The residue that stands out most at this site is a tryptophan. It is broad and aromatic, and it sits at the end of a helix, just before a short loop rich in glycine and lysine. The protein it belongs to is a bacteriophage CI repressor-like protein from Chryseobacterium defluvii, and the stretch used here may be one domain of it. Repressors of the CI type are best known for keeping a phage's genes switched off.

The target sequence, numbered from its first residue: MKTKTKYEENIERISNDFPIVRRFFTAVYHVIATENLRGFHTFCVINNLNTSNMARLTKEPHRQFPLNLLTLMVEKYNFSAHWLVTGKGPLKNND

The binder is a nanobody, also numbered straight along its chain rather than by an antibody scheme. The starting design: EVQLVESGGGLVQAGGSLRLSCVASGITISGNSLAWYRQPPGNERDWVATIGQSSTEYADSVKGRFTVSRDNAKNTLYLQMNSLEPEDTATYYCWDFQEIIWGQGTLVTVSS

Folding the sequences together gives this model.
Amino acid sequence: MKTKTKYEENIERISNDFPIVRRFFTAVYHVIATENLRGFHTFCVINNLNTSNMARLTKEPHRQFPLNLLTLMVEKYNFSAHWLVTGKGPLKNND
Amino acid sequence: EVQLVESGGGLVQAGGSLRLSCVASGITISGNSLAWYRQPPGNERDWVATIGQSSTEYADSVKGRFTVSRDNAKNTLYLQMNSLEPEDTATYYCWDFQEIIWGQGTLVTVSS
């Protein structure tokens, strides 16, 4: 029996009208996988983020998306700002 | 319409090899980052490998055994799987970071 993961469900709930938010969470889930973190809560704790507030962004993407979250992914995790903003090009800066 | 179609799955004996393909249509994959994931029976999808323009990354469980590659002229992503083990049994999906989409998957079964 195959079930969708919580991460797949969360990305699917974010409307295509909010592509930067979708890419932000795609990047977060990529970090969780590649750095072997236990889950979303762990990601939030190590980055001094409130887990409930972060989870709400998947449900209400039209509200209050803190732009410094993009800075976090670029500066700490080396994601391409170009990819985060446009979806095009390499995922990471050193690629 | 953007689509990713995986193929090449099947039944293979432990120690064997298999090459998976993922053909993209509706987009040109050159310049994009792409990934392989897998979903073992009854479990969540696990990341397997990511390929950028000049870089690759692998999950620890597949390093040294799996190689991700692409042929931009054929708009196709590949996963070469060697030294297969029963724990590699899963449905394998390709993923595109530009369109944020999955393929439909191809089943790999590794018998002991």

The tryptophan is the target's W83. In the starting design it was met by F97 of the binder's third loop, CDR3, which also touched T26, H30 and L91. The second loop, CDR2, lined up Q53, S54 and S55 against D95, the target's last residue. In CDR1, S33 held L91. The framework added R45, paired with the oppositely charged E8, and W47, resting on A33 and T34. Every structure and every binding effect described here was computed, not measured, so the effects are plausible but remain predictions.

The first candidate carried S54→R in CDR2 and Q98→N in CDR3, and this binder was predicted to bind more strongly than the starting design. S54 had held D95 through both side chain and backbone. R54 kept the backbone hydrogen bond, lay against D95, and reached the backbone of N94 with its side chain. Q98 had only grazed the loop after W83, while N98 hydrogen-bonded to the backbone of G87 and G89. The shorter amide may simply have suited this loop better, but the two mutations came together, so neither can claim the gain. Both were carried forward.

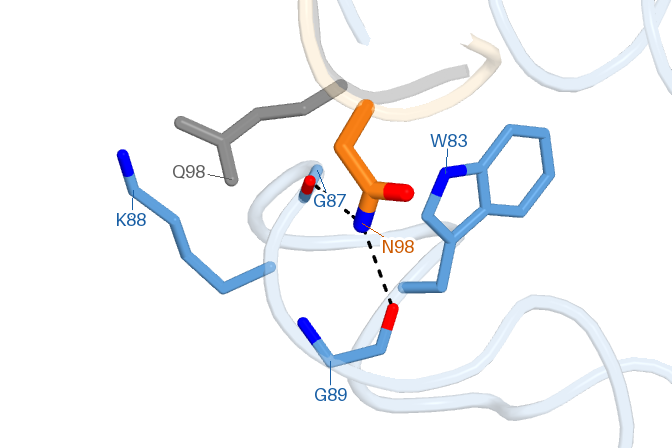
Close-up of Q98→N, with the old side chain in gray, the new one in orange, and the target's W83, G87, K88 and G89 in blue. Dashes in these pictures mark polar contacts in a single prediction; the discussion ignores those that don't recur across predictions.

Next came T50→S and R54→G, both in CDR2. Per the model, the pair probably did not alter affinity for the target. Position 50 brushed H30 before and after. At 54, the arginine's contact with D95 and its hydrogen bond to the backbone of N94 disappeared, but the glycine kept the backbone hydrogen bond to D95. That surviving bond may be why so little changed. The best design so far kept T50 and R54.

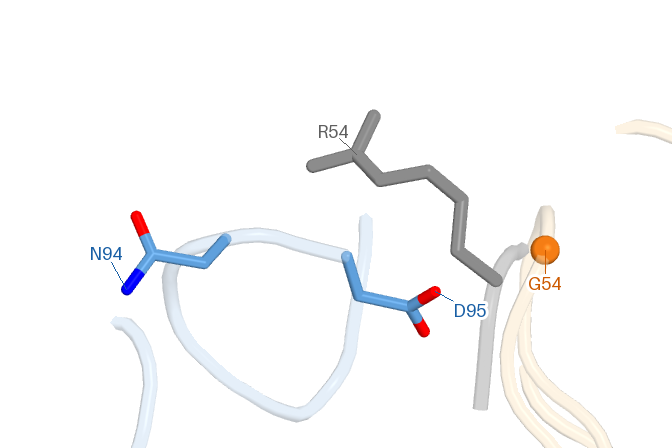
Close-up of R54→G beside the target's N94 and D95.

Q53→R in CDR2 and N98→D in CDR3 were then introduced together, and they were predicted to impair binding badly. Q53 had been bonded to D95 through its backbone, and N98 had been holding the glycine loop. With both replaced, the model no longer gave a dependable arrangement of the two proteins, so there are no new contacts to read. Aspartate is close to asparagine in size but negatively charged, which may have suited the loop poorly. The test cannot separate that from the effect of R53. Neither mutation was kept.

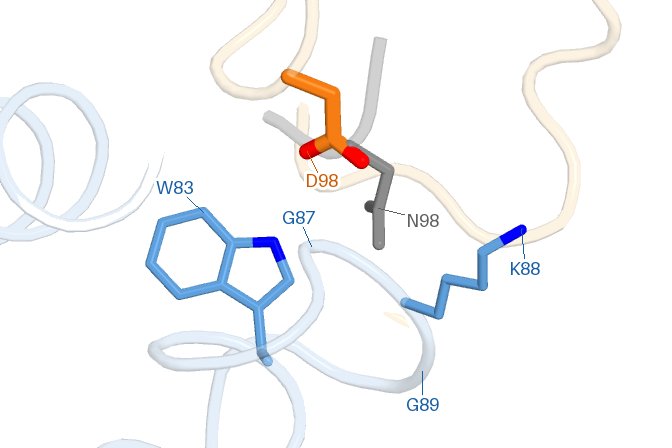
Close-up of N98→D near the target's W83, G87, K88 and G89.

With S55→Y in CDR2 and W95→D at the start of CDR3, the binder may well have bound the target far less avidly. S55 had a side-chain hydrogen bond to D95, and W95 grazed T26. Neither replacement could be placed reliably against the target. Tyrosine is much bulkier than serine and may have crowded the site around D95, though the aspartate at 95 could equally be to blame. The best design so far stayed as it was.

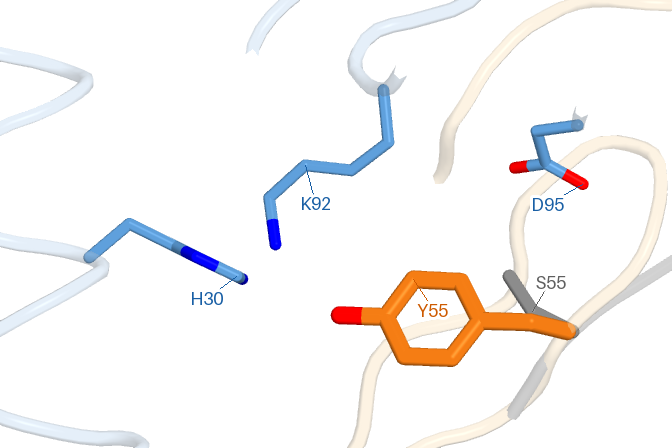
S55→Y laid onto the earlier design's pose, with the target's H30, K92 and D95.

The following candidate paired N32→H in CDR1 with F97→Y in CDR3. It was predicted to bind more strongly than the best design so far. Residue 32 had no steady contact with the target in either form. Y97 kept its predecessor's contacts with T26, H30 and L91 and its backbone hydrogen bond to W83, and its side chain added a hydrogen bond to H30. That extra bond, made possible by tyrosine's hydroxyl, is a likely source of the gain, although N32→H was never tested alone. R54 lost its bond to the backbone of N94 along the way. Both mutations were carried forward.

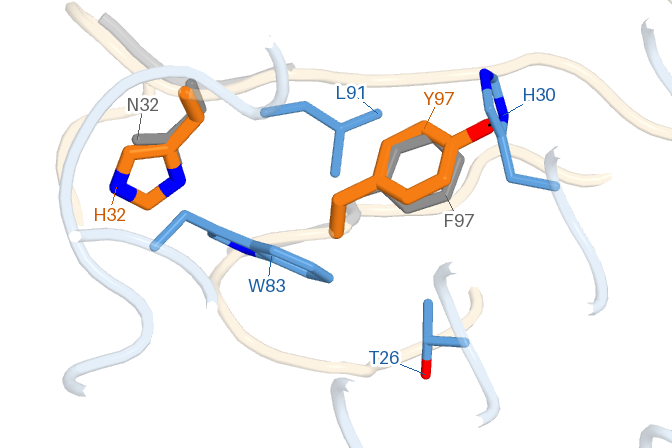
Close-up of F97→Y and N32→H, with the target's T26, H30, W83 and L91.

G52→N in CDR2 and Y97→D in CDR3 came next. Per the model, they probably lowered affinity for the target by a large margin. G52 had only skimmed D95, whereas Y97 was at the center of the CDR3 contacts. No trustworthy placement came out for the pair. A short, charged aspartate could not replace an aromatic ring against L91, which may have mattered here, but the test did not isolate it. Y97 and G52 stayed.

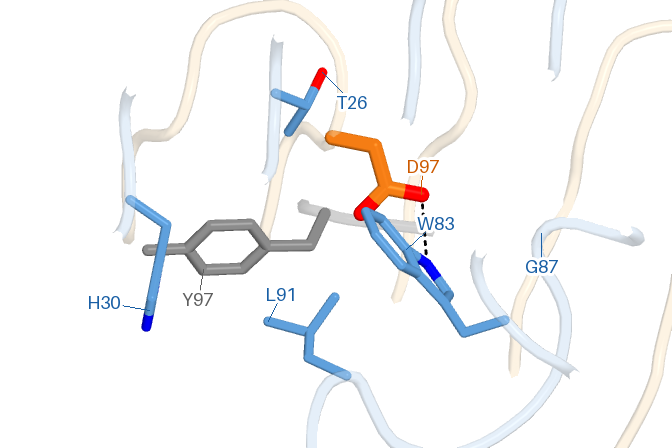
Close-up of Y97→D, with the target's T26, H30, W83, G87 and L91.

S55→D, a single mutation in CDR2, was introduced into this binder and was predicted to have no real effect on binding. The serine's side-chain hydrogen bond to D95 was lost, and a second negative charge now sat close to D95. R54 also stopped resting against that residue. The backbone hydrogen bond from position 55 survived, and D55 lay against D95. Perhaps those contacts offset the repulsion between like charges. The serine was kept.

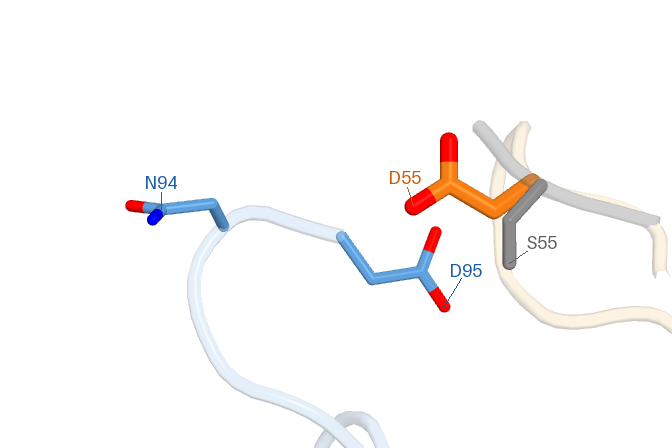
Close-up of S55→D beside the target's N94 and D95.

With G52→A and Q53→P, neighbors in CDR2, the binder may well have bound the target less avidly. A52 now rested on D95 and P53 on P90. In exchange, the backbone hydrogen bonds from 53 and 55 to D95 were gone, as was T50's contact with H30. R54 still bonded to D95, now backbone to backbone. Proline's backbone has less capacity for hydrogen bonding, which may have helped to loosen this stretch. The loop stayed as it was.

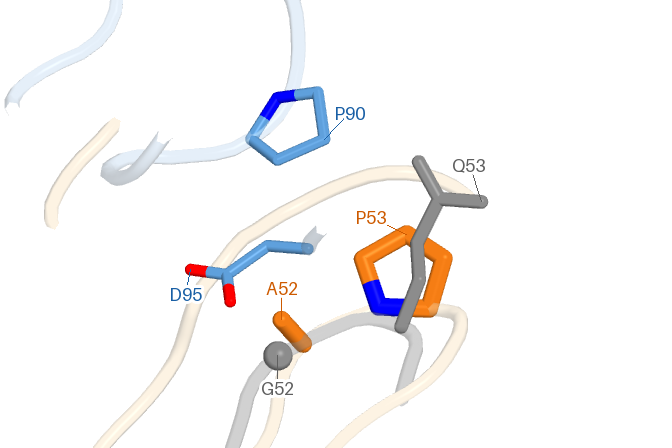
Close-up of Q53→P and G52→A, with the target's P90 and D95.

The same two positions then received asparagines, G52→N and Q53→N. This binder was predicted to bind about as strongly as the best design so far. N52 used its side chain to bond to the backbone of L91 and K92, and N53 moved onto P90. Against that, the backbone bonds from 53 and 55 to D95 were lost, along with R54's contact there. In CDR3, I100 shifted from T26 to R22. The new polar contacts may have roughly paid for the old ones. Neither asparagine was carried forward.

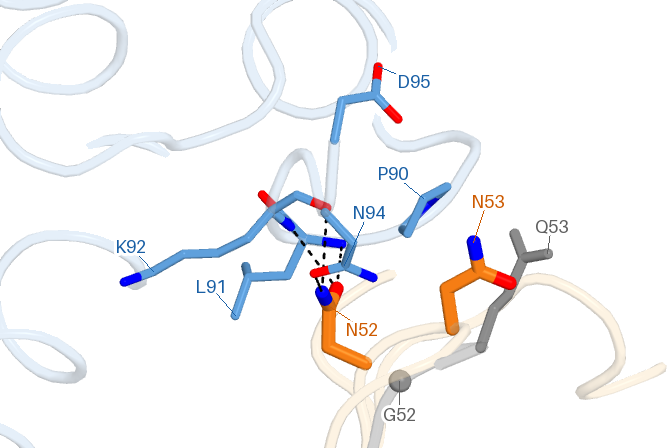
Close-up of G52→N and Q53→N, with the target's P90, L91, K92, N94 and D95.

R54→L and S55→G changed two neighbors in CDR2. Per the model, they probably lowered affinity for the target severely. L54 still touched D95 but lost the backbone hydrogen bond. G55 had no steady contact at all, and Q53 let go of D95 too. Glycine has no side chain to stand in for serine's, which may have contributed, but the blame cannot be divided between the two. R54 and S55 remained.

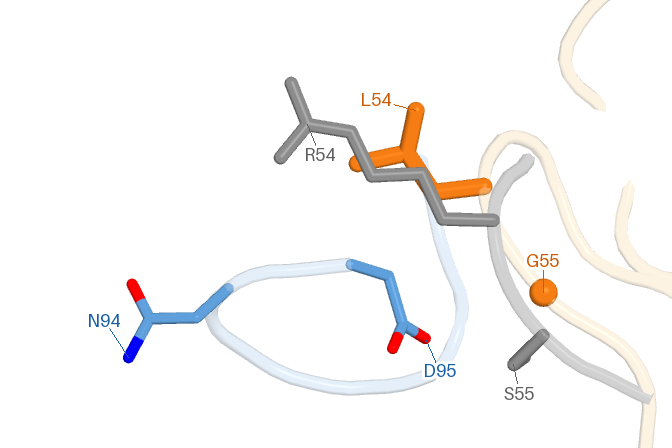
Close-up of R54→L and S55→G beside the target's N94 and D95.

N98→L was tried by itself in CDR3, and when introduced into this binder it was predicted to impair binding greatly. The asparagine's side chain had been bonded to the backbone of G87 and G89. Leucine is similar in size but cannot form hydrogen bonds through its side chain, a plausible reason for the loss. The model found no reliable placement for the complex, so the asparagine stayed.

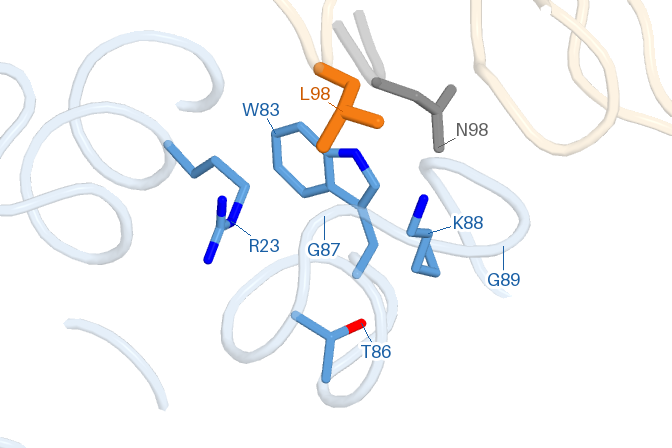
Close-up of N98→L, with the target's R23, W83, T86, G87, K88 and G89.

The same leucine returned alongside a CDR2 change, S55→V plus N98→L. With these, the binder may well have bound the target far less avidly. Valine gave up serine's polar side chain near D95, and leucine again gave up the bonds to the glycine loop. Once more the arrangement could not be trusted. Since N98→L had done as badly alone, this candidate says little about valine. Nothing was carried forward.

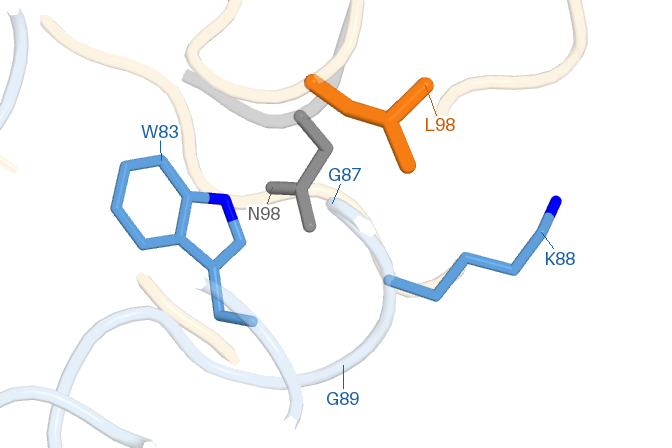
Close-up of N98→L from the candidate that also carried S55→V, with the target's W83, G87, K88 and G89.

N98→R, another single mutation, was predicted to bind far more weakly than the best design so far. Here the contacts could be read. R98 lay against G87 and K88, but the hydrogen bonds to the loop's backbone were gone. W95 had settled on T26 and I100 on R22, while Q53 had left D95. Placing a positive charge next to the target's K88 probably did not help. The asparagine held its place again.

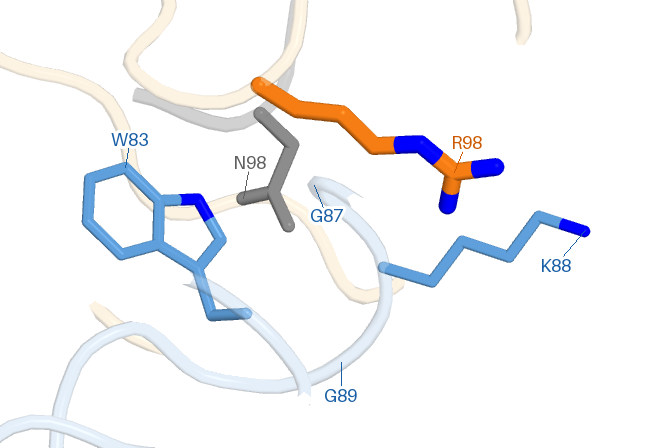
Close-up of N98→R, with the target's W83, G87, K88 and G89.

Then Y97→P was tested alone in CDR3. Per the model, it probably boosted affinity for the target. On paper the proline gave up a lot: the contacts with T26 and H30, the hydrogen bond to H30 and the backbone bond to W83. Only L91 was still touched. But the binder's own framework residue Y37 moved in, bonding to H30 and resting on H30 and A33. One tyrosine may thus have taken over from another, although the contacts do not fully explain a net gain. P97 was carried forward.

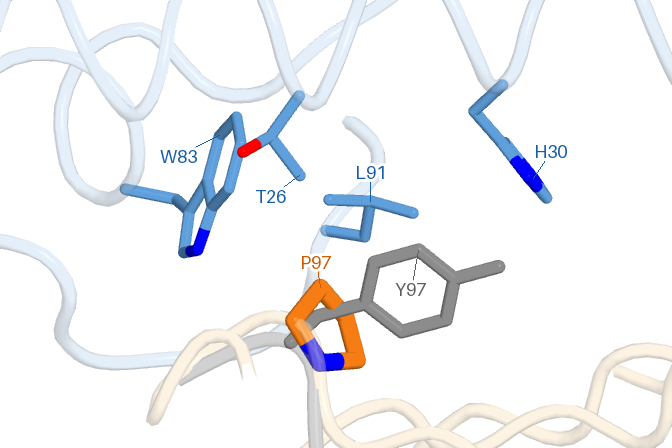
Close-up of Y97→P, with the target's T26, H30, W83 and L91.

S33→Y in CDR1 and W95→F in CDR3 were introduced next, and together they were predicted to impair binding heavily. S33 had bonded to the backbone of L91, and W95 now rested on both T26 and H30. No dependable arrangement emerged. Phenylalanine is aromatic but smaller than tryptophan, so it may have covered less of that surface. The larger tyrosine at 33 is just as open to suspicion. Both original residues stayed.

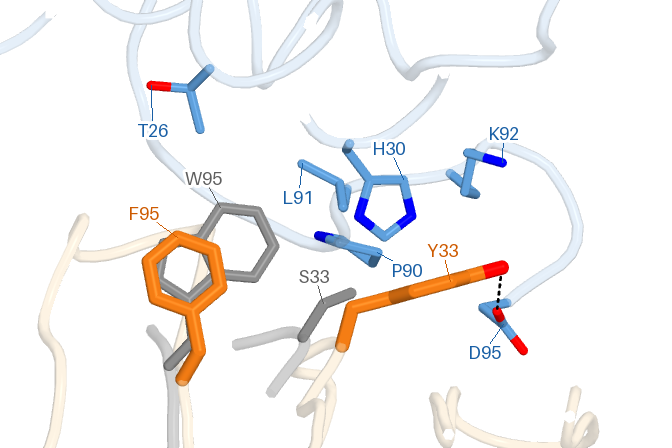
Close-up of S33→Y and W95→F, with the target's T26, H30, P90, L91, K92 and D95.

With I100→P, a lone change in CDR3, the binder may well have bound the target far less avidly. I100 had been resting on R22, and P100 had no steady contact. R54 regained its bond to the backbone of N94 and P97 touched W83, yet neither made up the difference. The smaller proline may have been unable to fill the isoleucine's place. I100 was kept.

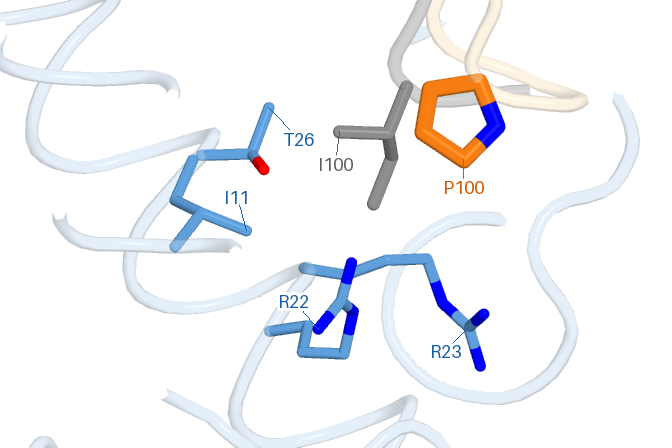
Close-up of I100→P, with the target's I11, R22, R23 and T26.

G52→R in CDR2 came with I100→W in CDR3, and this binder was predicted to bind far more weakly than the best design so far. G52 had barely met D95, while I100 covered R22. The model could not place the new complex reliably. Tryptophan is much larger than isoleucine and may not have fitted, but the arginine at 52 could also have caused the trouble. Neither was kept.

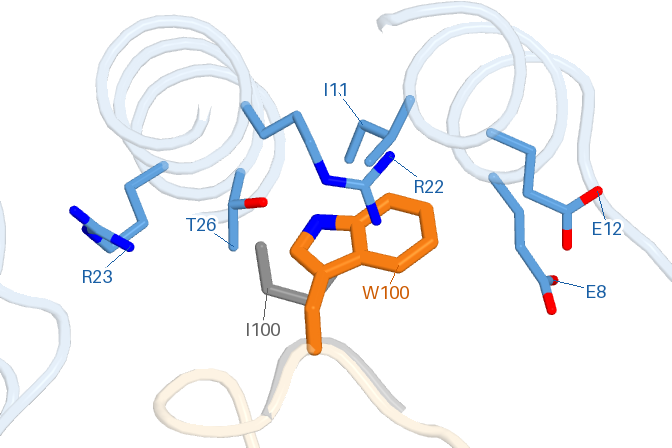
I100→W laid onto the earlier design's pose, with the target's E8, I11, E12, R22, R23 and T26.

The last candidate combined R54→Y in CDR2 with W95→N in CDR3. Per the model, the two probably lowered affinity for the target sharply. R54 had held D95 through its backbone and lain against it, and W95 had covered T26 and H30. Neither newcomer could be placed with any certainty. Asparagine is far smaller than tryptophan and may have left that surface bare, though the pair cannot be untangled.

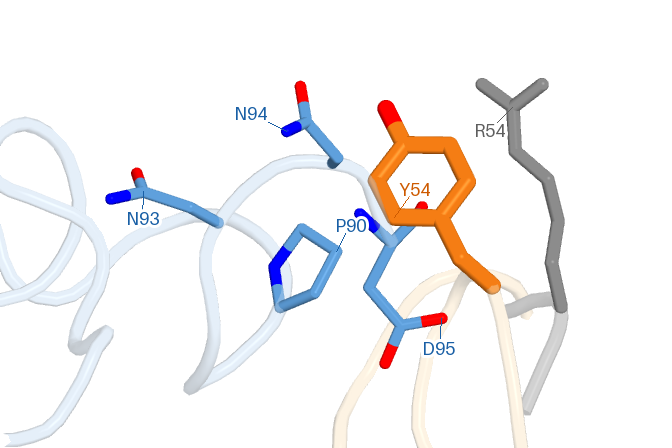
R54→Y laid onto the earlier design's pose, with the target's P90, N93, N94 and D95.

The overall best was therefore the design that took on P97. It differs from the start by N32→H, S54→R, F97→P and Q98→N, and it was predicted to bind far more strongly than the starting design. Its sequence: EVQLVESGGGLVQAGGSLRLSCVASGITISGHSLAWYRQPPGNERDWVATIGQRSTEYADSVKGRFTVSRDNAKNTLYLQMNSLEPEDTATYYCWDPNEIIWGQGTLVTVSS

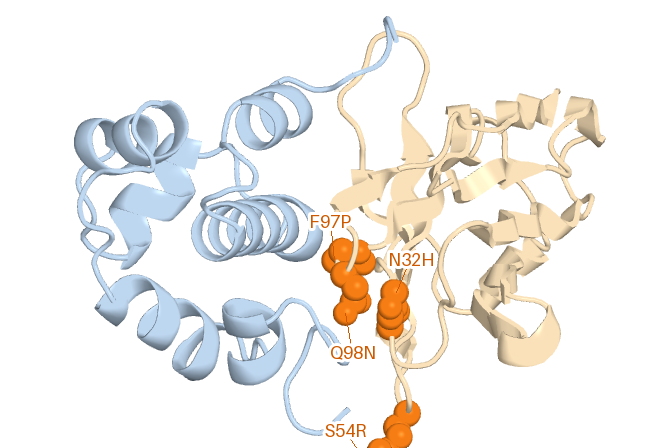
The whole final complex, with the target in pale blue, the binder in pale orange, and the side chains that differ from the start as orange spheres.

What do the predictions favor against this target? The clearest lesson is at position 98, where a small, neutral side chain that can hydrogen-bond should meet the backbone of G87 and G89. Leucine and arginine each failed there alone, and aspartate failed in a pair. Position 100 favors isoleucine against R22. Proline was a poor substitute by itself, and tryptophan did badly in company.

Position 97 favors proline, provided Y37 is free to cover H30 and A33. Tyrosine also served well there before that, while aspartate fared badly in a pair. Position 95 seems to want a full tryptophan over T26 and H30, since aspartate, phenylalanine and asparagine all came with large predicted losses, though always beside a second mutation.

Around D95, the safest course is to preserve the backbone hydrogen bonds of CDR2. Arginine at 54 arrived with a gain it shared with N98, yet glycine was tolerated there, so its charge looks helpful at most. Serine or aspartate works at 55. Asparagines at 52 and 53 were tolerated together, while alanine with proline was not. Bulky or greasy replacements at 54 and 55 are best avoided, with the caution that they were only ever tested in pairs.

Finally, S33 on L91, R45 on E8 and W47 on A33 and T34 complete the interface. Tyrosine at 33 was tried only in a losing pair, and the two framework residues were never varied, so keeping all three is the cautious choice.